Designing a minibinder against a bacterial response regulator receiver domain

The starting design was a 67-residue minibinder with two helices, set against a bacterial response regulator receiver domain-containing protein. All structures here were predicted, and every binding outcome was computed from them rather than measured.

Target sequence: MLNLEASSPFLRVLIVDDHPDLLSMLDLMMQRRQYAVKTALSGDQAMQLAPDFCPHVVVSDIGMPGMDGYQLMQNLRAADGLAPFKSIALTGYDGHIENGRAKDAGYDAHMTKPIEFEQLFEMIEELAREMRPNS

Starting design: MSARRLRRLLRRLLRRYNRAARRQYEPGSDREEAAREASRYARLIIRALRRLPREEEAEAAEEGEGQ

Predicted structure:
Amino acid sequence: MLNLEASSPFLRVLIVDDHPDLLSMLDLMMQRRQYAVKTALSGDQAMQLAPDFCPHVVVSDIGMPGMDGYQLMQNLRAADGLAPFKSIALTGYDGHIENGRAKDAGYDAHMTKPIEFEQLFEMIEELAREMRPNS
Amino acid sequence: MSARRLRRLLRRLLRRYNRAARRQYEPGSDREEAAREASRYARLIIRALRRLPREEEAEAAEEGEGQ
């Protein structure tokens, strides 16, 4: 009922995926929601961007060549100087959803591909609200 | 094309993109063909998103509507 168009601080979202077209779509969609967005084509690039960008939410594909999404999240959580952030794993379909493994690596949520974009945006908003607990 | 028509087009393209992307994971499907189809829709969606007016652009166009 209450339509909250409240101006909150720009939500900083880092998107990591090795598919450029998906990154471009997500980038454009998220900018329209007034998020501040950075995109990375690899785990290594994400590691380079994260300290200066200080994301509120990281959305990362798991199945990336080189540094996969599990390794990336372990590295981000171990990095000194990163502010607290929430994270979403984008998991491959391969017949299984490994909730436990994503959580063990430090992800707060997961979503299976193909991405349901509206559900992803709702999940980002929900996780962002958790960063500012009302207690 | 109007913002309303662009939004309707985007919804149709997203449905087609999702269908093609989903087929990559279905048994017996041609995974490579499904991926190529998904990429074609993704590029169309990107073009449509770049054409869709943002809230600020819509307001500016409205101010110039003294047309």

On the binder's first helix, L14 and Y17 rested against target F117, with Y17 also reaching target M25, while R22 and Y25 met the loop around target P114. On the second helix, A42, I45, I46, L49 and R50 covered a hydrophobic patch formed by target M25, L28 and M29. At one edge, binder R43 made a salt bridge with target D21. At the other, target R32 hydrogen-bonded to the binder's backbone and lay near the like charges of binder R7 and R54.

Step 1. The computed result for A42→L was essentially unaltered binding. Alanine had touched only target M25, whereas leucine also reached target D21 and L22. Binder Y17 lost its contact with that methionine, however, so gain and loss may have cancelled. Alanine was retained.

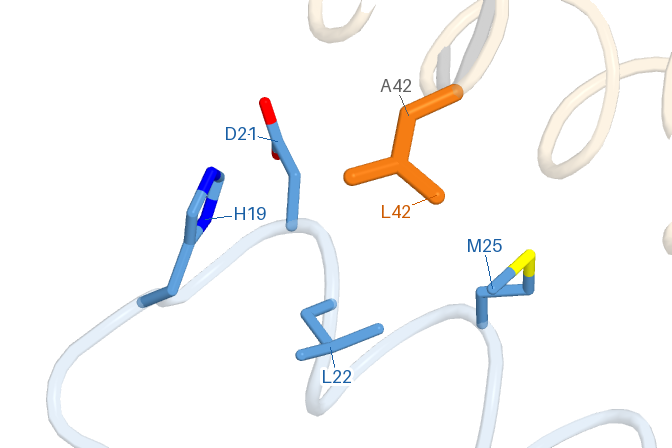
A42→L beside target H19, D21, L22 and M25, with the old side chain in gray, the new one in orange and target residues in blue. Only one of the repeated predictions is pictured each time, with dashes for its possible hydrogen bonds; the discussion ignores those that don't recur across predictions.

Step 2. For I45→Q, predicted binding was far lower. Both side chains lay against target M25, so the likely difference was chemical: a polar amide gives up hydrogen bonds to water when buried, and methionine offers little in return. Isoleucine stayed.

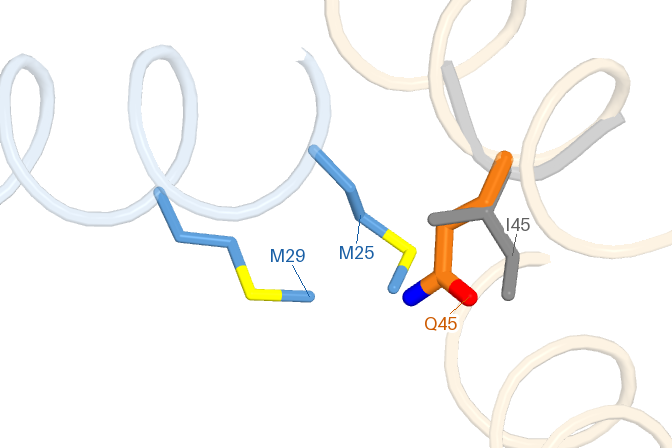
I45→Q with target M25 and M29.

Step 3. A42→F was likely a large setback, and it was dropped. Alanine had fitted against target M25, but the phenylalanine variant could not be placed reliably, leaving no contacts to interpret. Since leucine had been tolerated, the rigid ring may have exceeded the available room.

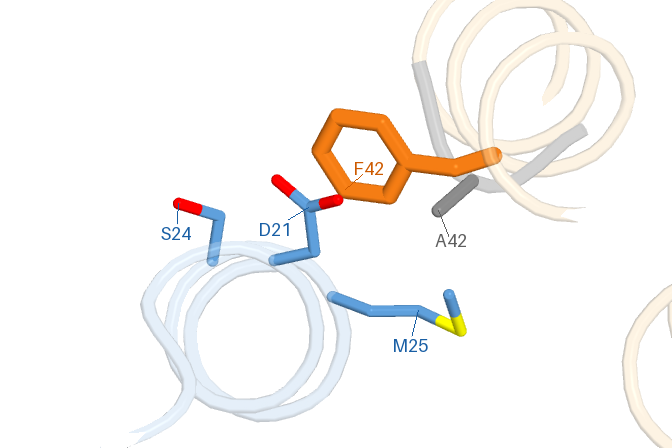
A42→F with target D21, S24 and M25.

Step 4. Engineered into the working design, N18→Q tightened predicted binding. Asparagine, on the first helix, had only grazed target P114, I115 and F117. Glutamine hydrogen-bonded to the backbone of target I115, and binder R22 gained a salt bridge with target E116. Loops often leave backbone groups free to pair, and one extra methylene probably brought the amide within reach. This variant became the working design.

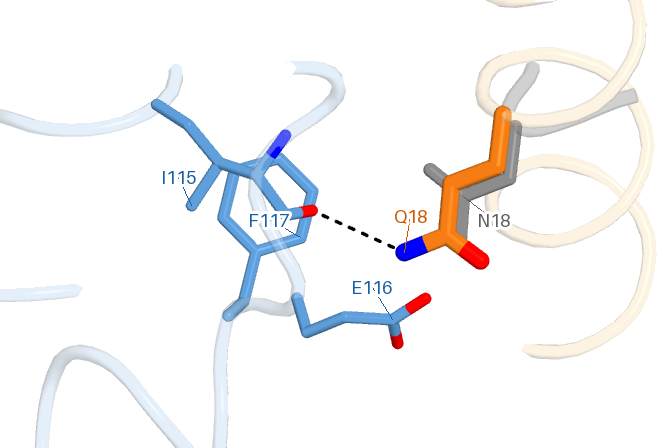
N18→Q with target I115, E116 and F117.

Step 5. Against the target, the G66→I variant was predicted to perform on par with the working design. Neither residue made a lasting target contact from this position near the binder's C-terminus, and the mutation was not kept.

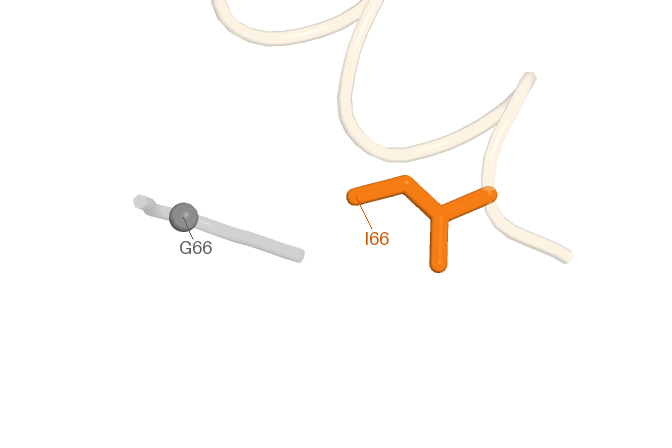
G66→I, with the old binder laid onto the new pose and no target residue close enough to draw.

Step 6. From the model, it seemed that A21→M left affinity where it was. Both residues leaned from the first helix onto target P114, so the longer side chain found no new partner. Binder A42 picked up a contact with target D21, without evident benefit. The working design kept A21.

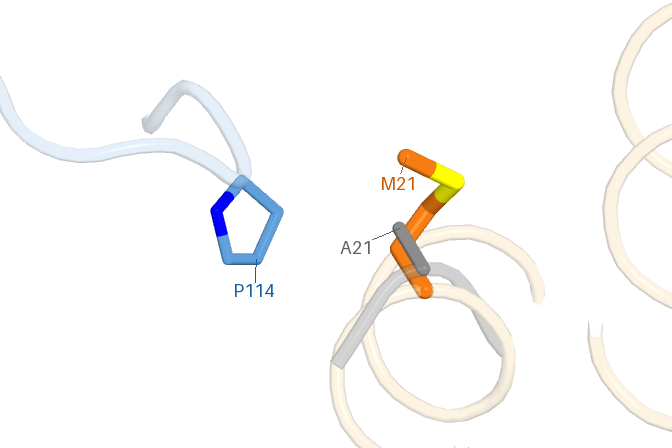
A21→M with target P114.

Step 7. Computed binding for R50→K was about the same. Lysine lay against target L28 as arginine had, which suggested that the contact used the hydrocarbon stem that both possess. Arginine remained.

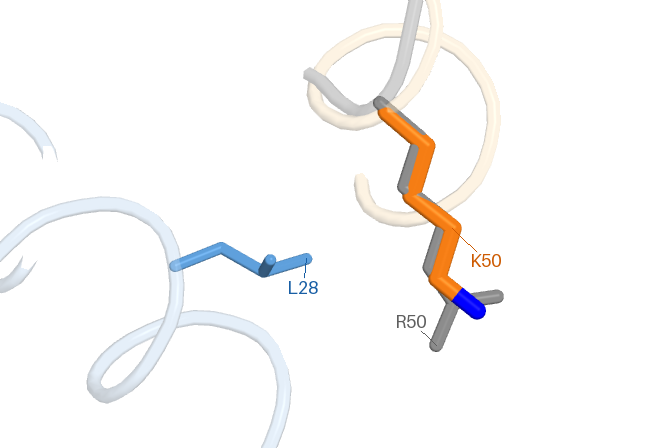
R50→K with target L28.

Step 8. For E56→H, modelled binding held steady. Neither glutamate nor histidine engaged the target consistently from this part of the second helix, and glutamate was left in place.

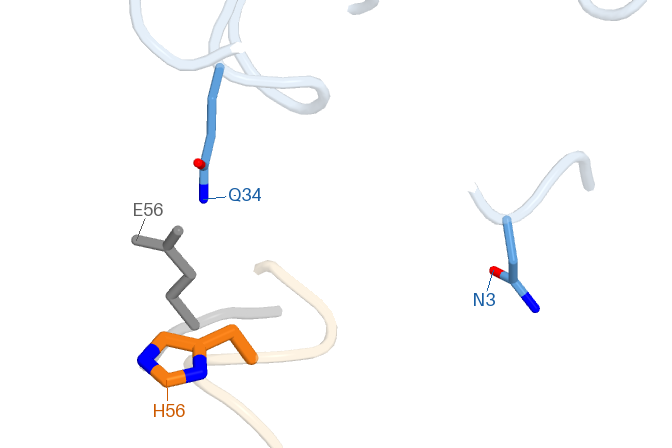
E56→H with target N3 and Q34.

Step 9. R43→K was likely a wash. Arginine had both pressed against target D21 and formed a salt bridge with it, while lysine kept only the bridge. Either positive side chain apparently suited this acidic edge, and the working design was unchanged.

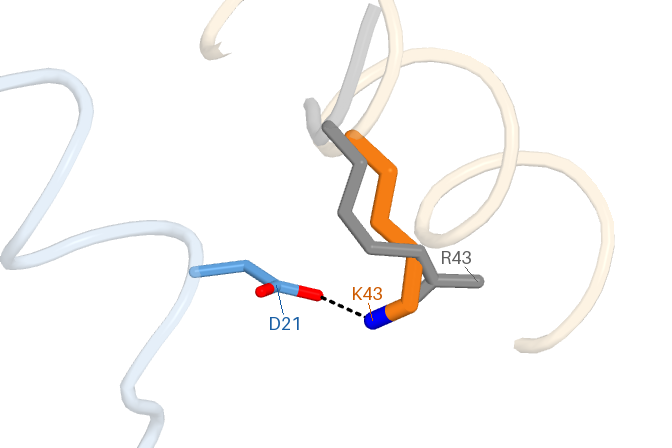
R43→K with target D21.

Step 10. Introduced into the working design, L49→Y loosened predicted binding. Tyrosine preserved leucine's contacts with target L28 and M29 and added contact with target R32, including a backbone hydrogen bond. The added contacts did not explain the decline, though a bulky ring with a polar tip may have fitted the hydrophobic patch less well. Leucine was retained.

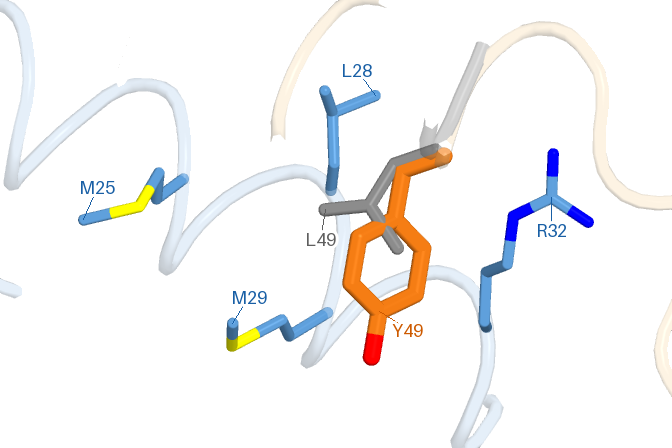
L49→Y with target M25, L28, M29 and R32.

Step 11. The L49→W variant performed far worse than the working design in the predictions. Tryptophan touched target M29 and R32 and made a backbone hydrogen bond with the latter, but gave up target L28. Binder I46 lost target D21 as binder A42 gained it, and binder L52 no longer rested on target R32. Together with tyrosine, this suggested that larger rings increasingly disturbed the seating of the second helix. Leucine again stayed.

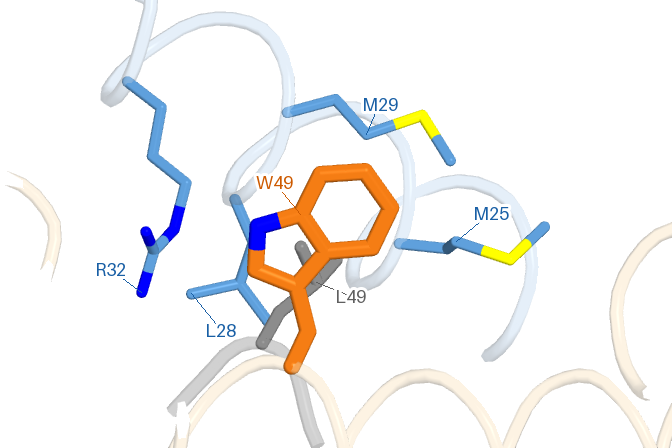
L49→W with target M25, L28, M29 and R32.

Step 12. It appeared that E59→P left predicted affinity unchanged. Neither residue held a contact with the target. Proline usually disrupts a helix, but any distortion this far along the second one may have spared the binding face. The mutation was not carried forward.

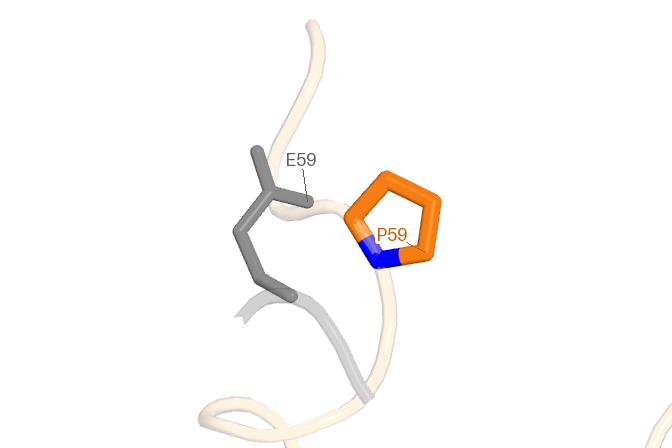
E59→P, with the old binder overlaid on the new pose and no target residue near enough to show.

Step 13. The calculation for Y25→K gave much the same binding. In the working design, tyrosine only brushed target G92 and D94, and lysine settled against target Y93 instead. This end of the first helix seemed not to depend on an aromatic ring, although tyrosine was kept.

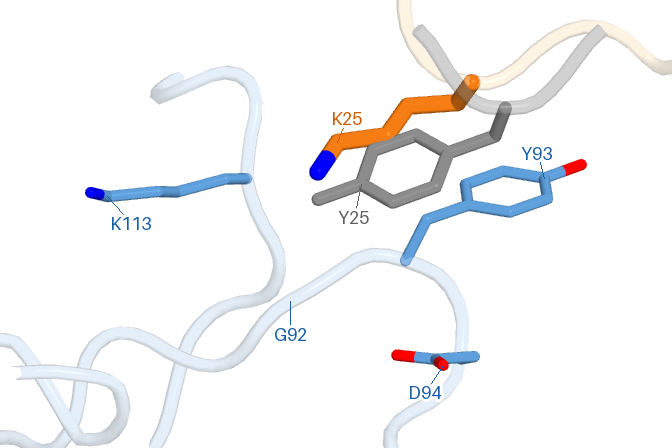
Y25→K with target G92, Y93, D94 and K113.

Step 14. For Y17→A, expected binding was much lower. Tyrosine had spanned target M25 and F117, whereas alanine maintained no target contact. Removing the ring probably left a gap between these two hydrophobic side chains, and the mutation was discarded.

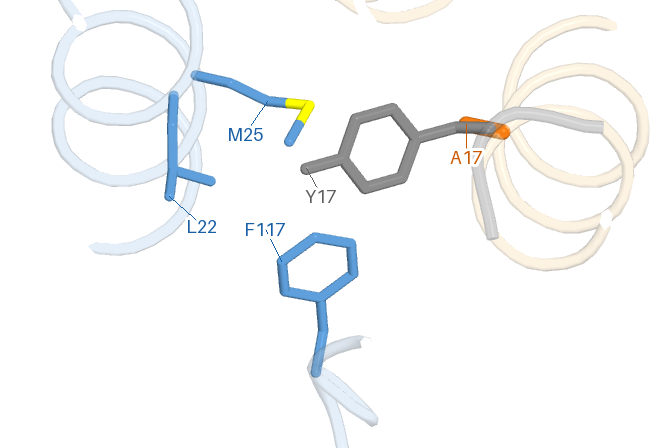
Y17→A with target L22, M25 and F117.

Step 15. R54→E was likely an improvement. Arginine had skimmed target R32 from the second helix, placing two positive charges close together. Glutamate made no persistent contact itself, but binder E56 now formed a salt bridge with target R32, while binder L52 lost its backbone hydrogen bond to that residue. Binder Q18 also gained contact with target F117. The charge reversal plausibly relieved repulsion and let the interface resettle. This variant became the working design.

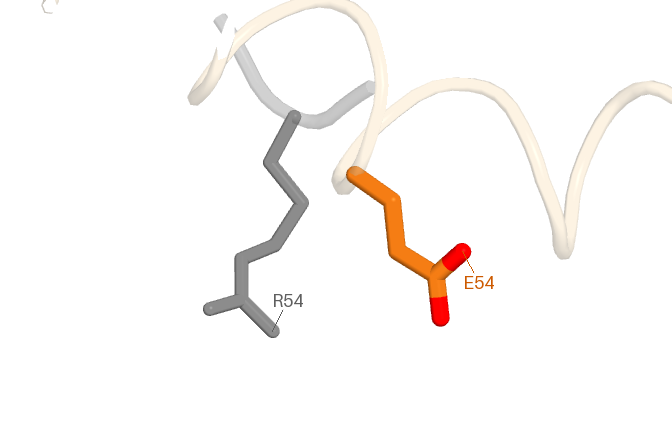
R54→E, with the old binder laid onto the new pose and no target residue within drawing range.

Step 16. Built into the working design, L10→D greatly loosened modelled binding. Neither residue had a stable target contact, and the only loss was between binder Q18 and target F117, so the contacts explained little. Aspartate is charged and a poor helix former, and it may have unsettled the first helix or its packing against the second. Leucine was kept.

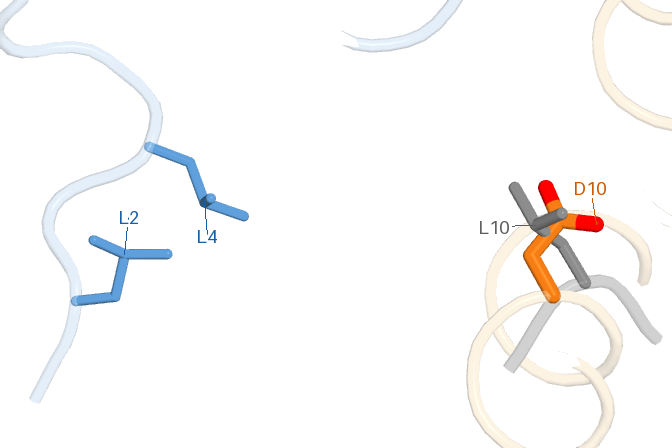
L10→D with target L2 and L4.

The best design overall carried N18→Q/R54→E. It was predicted to bind better than the starting design, and its interface was modelled with confidence.

Final design: MSARRLRRLLRRLLRRYQRAARRQYEPGSDREEAAREASRYARLIIRALRRLPEEEEAEAAEEGEGQ

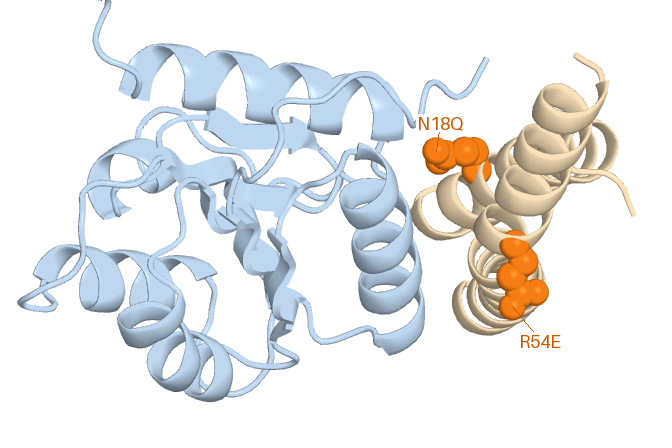
The whole final complex, with the target in pale blue, the binder in pale orange and the side chains of N18→Q/R54→E as orange spheres.

Against this target, the predictions favored well-fitted hydrophobic cover for target M25, L28, M29 and F117. On the binder, that meant a large ring at Y17, a nonpolar side chain at I45 and leucine rather than an aromatic residue at 49, with alanine or leucine acceptable at 42. Binder L14 and I46 shared this surface but were never varied.

Around that core, the predictions favored glutamine at binder position 18 to reach the backbone of target I115, and glutamate over arginine at binder position 54, near target R32. Salt bridges completed the rim, joining binder R22 to target E116, binder E56 to target R32, and either arginine or lysine at binder position 43 to target D21. The binder changes they disfavored were aromatic bulk at 42 or 49, a polar amide at 45, loss of the ring at 17, and aspartate in place of L10, even though that leucine made no lasting contact with the target.